# A nanobody against bacterial acyl carrier protein

The starting design is a nanobody that sits across a helix of the target, a bacterial acyl carrier protein. CDR1 hydrogen-bonds near the start of that helix, CDR2 meets its acidic side, and CDR3 lays aromatic rings against an adjoining hydrophobic patch.

Target sequence: MDRNEIFEKVKKVFVEEFELDGNQIKKESHIFEELGLDSLDSVDLIVALEKEFNFKIDRAKDGPVITQIRTIEDILNYIESKKQSL

Starting design: QVQLQESGGGLVQAGGSLRLSCAASGSSLSNYAVGWYRQAPGKQREFVAISGRRVIEYAGSVKGRFTISRDNAKNTVYLQMNSLEPEDTAVYYCNVWEGFVEYWGQGTQVTVSA

Modelled complex:
Amino acid sequence: MDRNEIFEKVKKVFVEEFELDGNQIKKESHIFEELGLDSLDSVDLIVALEKEFNFKIDRAKDGPVITQIRTIEDILNYIESKKQSL
Amino acid sequence: QVQLQESGGGLVQAGGSLRLSCAASGSSLSNYAVGWYRQAPGKQREFVAISGRRVIEYAGSVKGRFTISRDNAKNTVYLQMNSLEPEDTAVYYCNVWEGFVEYWGQGTQVTVSA
Repeated sequence: MDRNEIFEKVKKVFVEEFELDGNQIKKESHIFEELGLDSLDSVDLIVALEKEFNFKIDRAKDGPVITQIRTIEDILNYIESKKQSL
Repeated sequence: QVQLQESGGGLVQAGGSLRLSCAASGSSLSNYAVGWYRQAPGKQREFVAISGRRVIEYAGSVKGRFTISRDNAKNTVYLQMNSLEPEDTAVYYCNVWEGFVEYWGQGTQVTVSA
């Protein structure tokens, strides 16, 4: 799964779960400050990403990386790091 | 800023129940995603339950036995633990999510005897 395909799937999650306009979603978009999510949305977003990409986030192990996520591109980088070797 | 204090742990026989509480101060819990985690000796901290805006999830090993809930008036999160098993023995931690940053309580010990 290439990075453009990952981006389209991430965009789909934001559009469907948080009713955003897909045209406003850019790789550099800030999740909270620009896209308008709040701290209650954080878990809903994580769960939606797990479902879309069919993986489970190990919050105990990945906590430091997750706490640094600010932009859509940060999400893309995280998902790429969790892609399984096939 | 937010401070968390767990309580309600203790010793209970297998098949028993406990309710853990996580009292918050410094901020309202109604604005945060909240969760419960546990750590047995020599193991990594593991996920138990989490509550966001619309999502509630449980670890498979506790689903159907444990229930996360909130009481916004008391600024407190609960974990109702039923049908306890010796394998549930651990220190239980609550946390909150501010954005993706986690704030943790100090933990409360739960010991389930056979």

The structures and effects described here come from a structural model and have not been verified by measurement. Numbering is sequential along each chain, without an antibody numbering scheme. Each design is built on and compared with the incumbent, the best one up to that point.

## The CDR loops around the target helix

The first design combines R53→G and F100→H. Binder R53 forms salt bridges with target D38 and D41, while binder F100 nestles among target F32, S42, I46, I66 and I69. Computed binding goes down sharply. Glycine loses the salt bridges, and histidine leaves the isoleucines, touching F32 and hydrogen-bonding to R70. Either loss could be responsible.

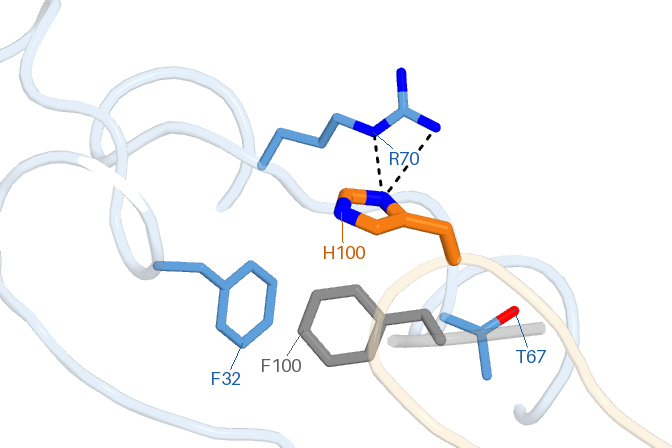
F100→H near target F32, T67 and R70, with the old binder laid onto the new pose; in close-ups the old side chain is gray, the new one orange and the target's residues blue. Dashes in these pictures mark polar contacts in a single prediction; the discussion ignores those that don't recur across predictions.

Next come Y32→R and V101→E, at binder residues that only graze target S39 and L40, and T67, respectively. The pair is predicted to be beneficial and becomes the incumbent. R32 rests against S39, E101 against T67, and binder N31 gains a backbone hydrogen bond with target L40. A closer fit at the edges may explain the gain, though neither substitution is tested alone.

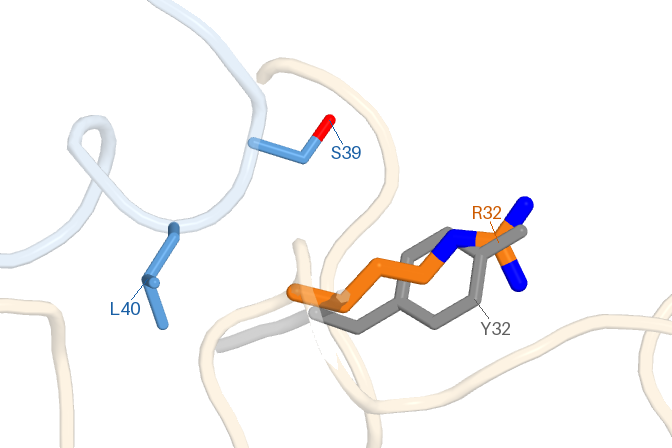
Y32→R beside target S39 and L40.

G52→L and F100→L alter a glycine lying just off target L40, V43 and D44, and the ring in the hydrophobic patch. This design is far inferior by the score, and the model cannot place it reliably. Crowding at position 52 is plausible, but there are no dependable contacts to check.

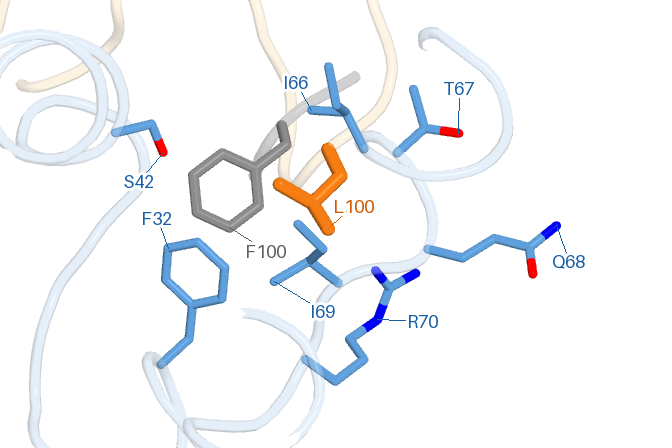
F100→L laid onto the earlier pose, near target F32, S42, I66 and I69.

R53→K and E101→N replace the arginine bridging target D38 and D41 and the glutamate against T67. The combination is expected to hurt. Lysine keeps the D41 salt bridge but loses D38, while asparagine still touches T67. Arginine's broad guanidinium probably spans both carboxylates better, although N101 may contribute to the decline.

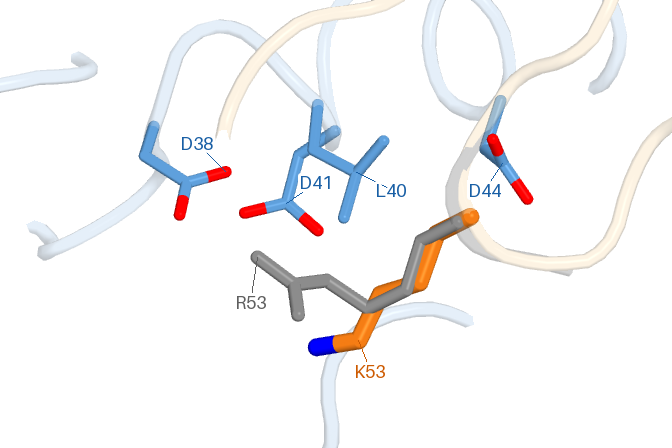
R53→K with target D38, L40, D41 and D44.

## CDR3 and the surface around target R59

E102→Q removes the charge from a binder residue that forms a salt bridge with target R59. Computed binding goes up, and Q102 is carried forward. Its amide hydrogen-bonds to the R59 backbone, and binder E57 takes over the salt bridge. Glutamine can donate a hydrogen bond where glutamate cannot, so the binder may benefit from engaging both parts of R59.

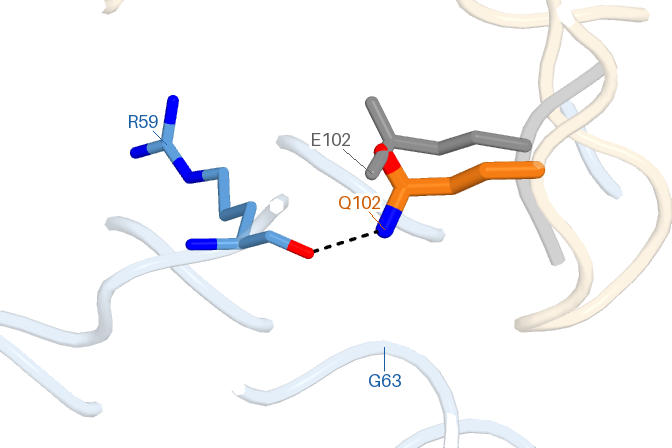
E102→Q near target R59 and G63.

R32→Q and W97→V change the arginine against target S39 and the tryptophan spanning target S42, V43, I46 and R59. Together they are predicted to be strongly deleterious. Valine makes a backbone hydrogen bond to S39 but covers none of that surface. Q32 only brushes the target, and binder N31 and A33 lose their backbone bonds. Both loops seem less well seated.

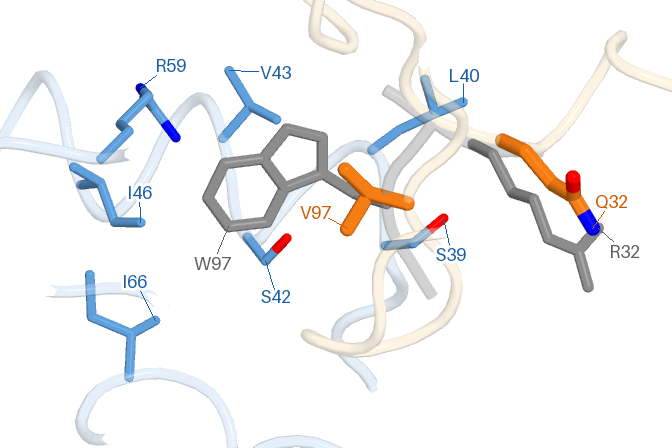
W97→V and R32→Q with target S39, L40, S42, V43, I46, R59 and I66.

Another design pairs R32→Q with Q102→P, replacing the residues that meet target S39 and the R59 backbone. It is expected to hurt considerably. Proline touches T67 but cannot donate the bond to R59, and binder A33 again loses its bond with S39. Either substitution could account for the drop.

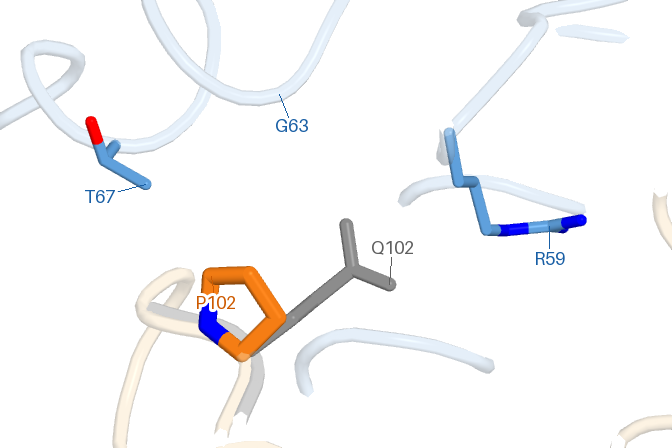
Q102→P near target R59, G63 and T67.

Q102→G, on its own, removes the side chain bonded to the target R59 backbone. Computed binding falls steeply. Glycine makes no lasting contact, and the binder E57 salt bridge to R59 disappears too. This suggests that Q102 helps organize the site, though added loop flexibility could also matter.

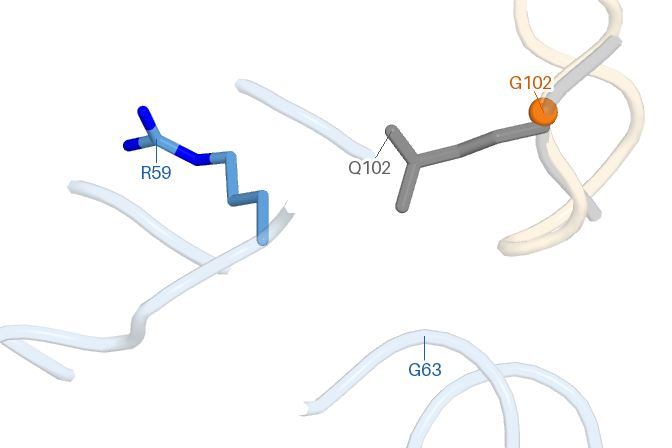
Q102→G near target R59 and G63.

## The CDR2 turn and the hydrophobic patch

G52→Q and F100→K change the glycine near target L40 and D44 and the ring that contacts F32, L45 and the isoleucines. The result is far inferior by the score, with no trustworthy binding pose. Crowding the turn and putting a charge in a greasy patch are both possible causes.

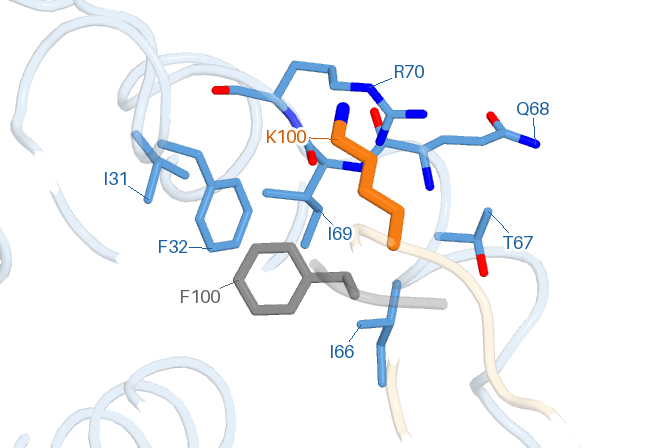
F100→K laid onto the earlier pose, near target I31, F32, I66, I69 and R70.

G52→T changes only that glycine, which skims target L40 and D44. It is predicted to be strongly deleterious. Threonine gains contact with V43, but binder R53 and V55 lose their backbone hydrogen bonds to D44. A side chain here apparently displaces the turn, which would also fit the results with leucine and glutamine.

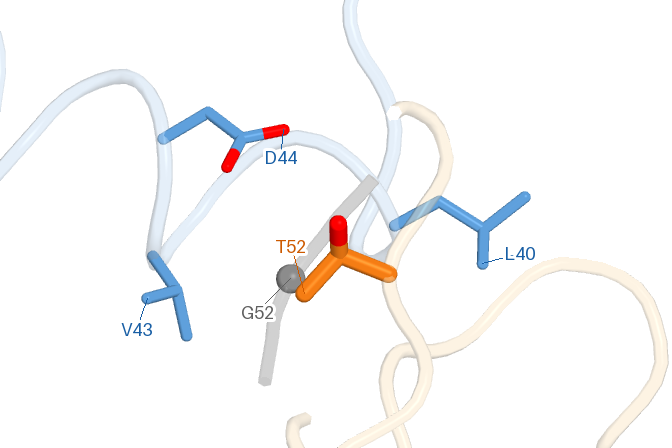
G52→T with target L40, V43 and D44.

E98→H and F100→W replace a glutamate that grazes target S39 and the phenylalanine in the patch. Computed binding goes down a long way. H98 remains peripheral, while W100 keeps the hydrophobic contacts, adds T67 and hydrogen-bonds to the I69 backbone. The contacts do not explain the loss.

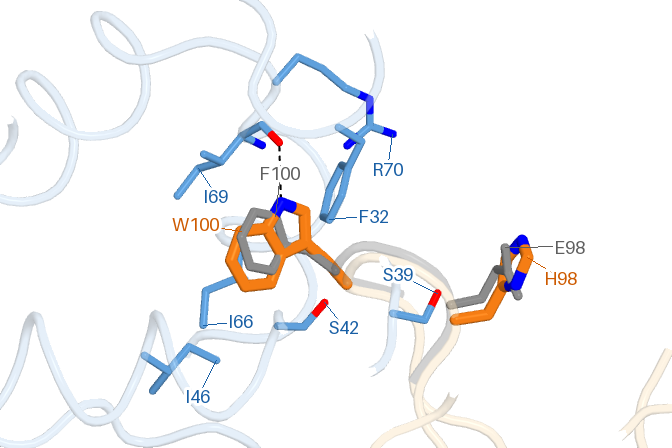
F100→W and E98→H with target F32, S39, S42, I46, I66, I69 and R70.

F100→L now appears alone, replacing the ring among target F32, S42, L45, I46, I66 and I69. It is predicted to be neutral, and the incumbent keeps F100. Leucine retains these contacts except L45, so hydrophobic character seems to matter more than aromaticity. This also points to G52→L as the likelier problem in the earlier pair.

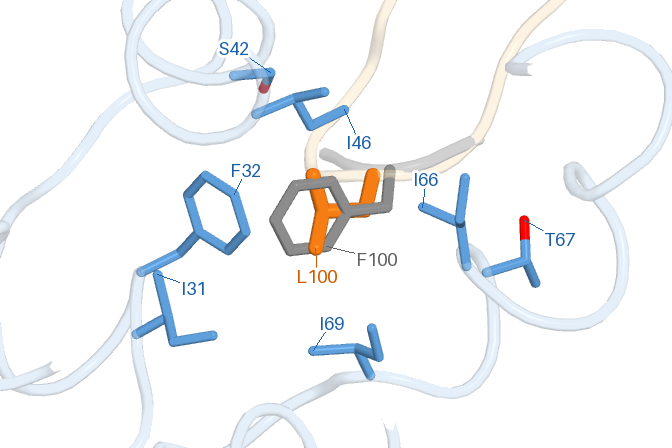
F100→L with target F32, S42, I46, I66 and I69.

## The surface around target V43 and D44

V55→I and G99→E alter a valine against target D44 and V47 and a glycine whose backbone bonds to target S39 and S42. The design is superior by the score and becomes the incumbent. I55 stays against D44, though V47 drops from its contacts in this model. E99 preserves the backbone bonds and reaches F32. That added contact may help, but the two effects cannot be separated.

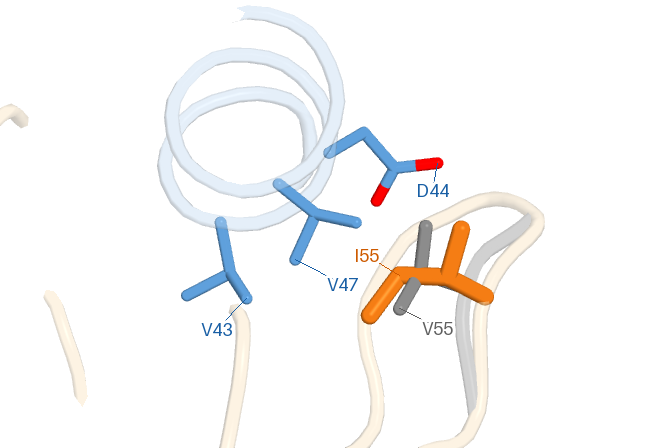
V55→I with target V43, D44 and V47.

I50→S shrinks a binder side chain resting on target V43. It is expected to help and is carried forward. Serine makes only glancing contact with V43 and R59, while binder W97 now reaches target I66. Removing bulk may let the tryptophan settle more fully onto the target.

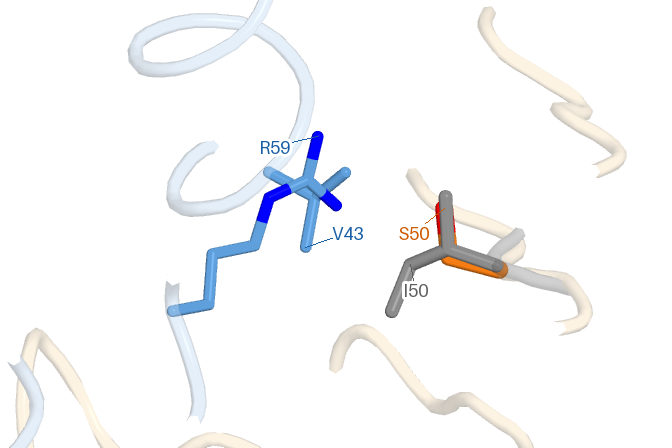
I50→S near target V43 and R59.

I55→T and W97→L replace the isoleucine, now against both target D44 and V47, and the tryptophan reaching from S42 to I66. The pair is predicted to be highly deleterious. T55 keeps its neighbors and hydrogen-bonds to D44, but L97 hardly meets the surface, and binder R32, E101 and W104 lose contacts. As with valine, losing the broad indole is the likelier cause, though it is not isolated.

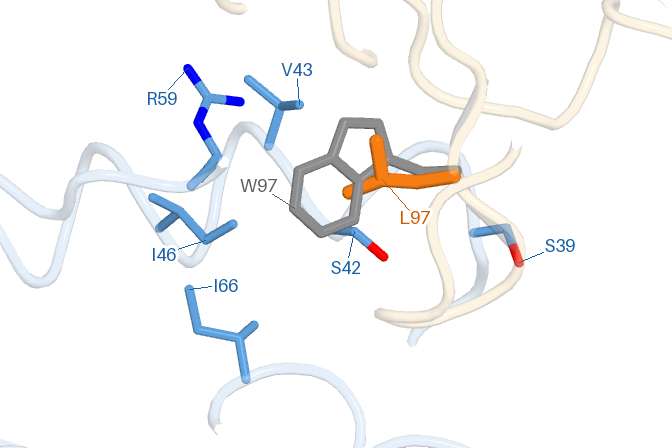
W97→L with target S39, S42, V43, I46, R59 and I66.

G52→D and F100→W change the glycine beside target L40 and D44 and the ring in the hydrophobic patch. Computed binding drops sharply, and the model finds no convincing placement. Aspartate would bring bulk and like charge close to D44, although W100 may share responsibility.

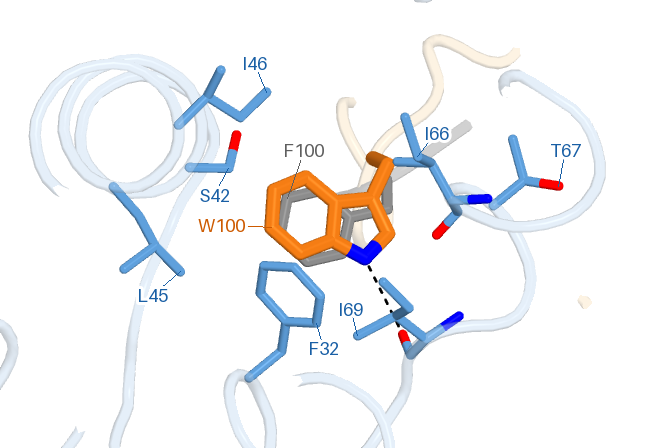
F100→W with target F32, S42, L45, I46, I66, T67 and I69.

## What this target wants from a binder

The best design carries Y32→R, I50→S, V55→I, G99→E, V101→E and E102→Q. It is far superior to the start in predicted binding, and its interface is modelled with confidence. Here binder E99 also forms a salt bridge with target R70, despite lying near the like-charged E33.

Final design: QVQLQESGGGLVQAGGSLRLSCAASGSSLSNRAVGWYRQAPGKQREFVASSGRRIIEYAGSVKGRFTISRDNAKNTVYLQMNSLEPEDTAVYYCNVWEEFEQYWGQGTQVTVSA

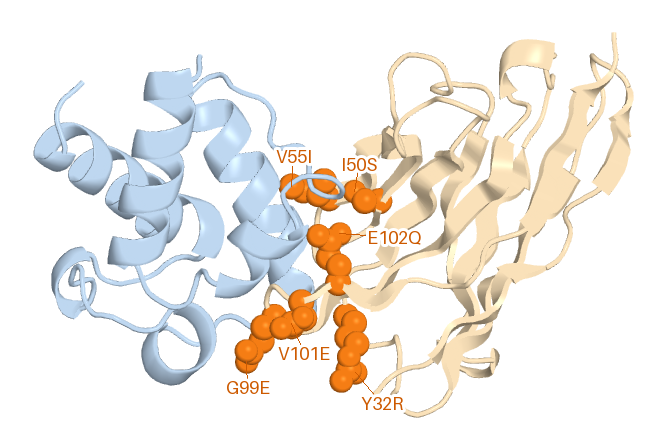
The final complex, with the target in pale blue, the binder in pale orange and the side chains that differ from the start as orange spheres.

On the target's acidic side, the predictions favor binder R53 spanning D38 and D41, with glycine at 52 apparently letting the CDR2 backbone bond to D44. Across the hydrophobic surface, they favor the broad ring of W97, a small serine at 50, and phenylalanine or leucine at 100. At target R59, they favor binder Q102 bonding to the backbone while E57 pairs with the charge. R32 with E101, and I55 with E99, are supported only as pairs.

The clearest things to avoid, by these predictions, are a side chain at binder position 52 and loss of the amide at 102. Designs that shrink W97, replace R32 or R53, or put histidine, lysine or tryptophan at 100 also fare worse, though always alongside another substitution.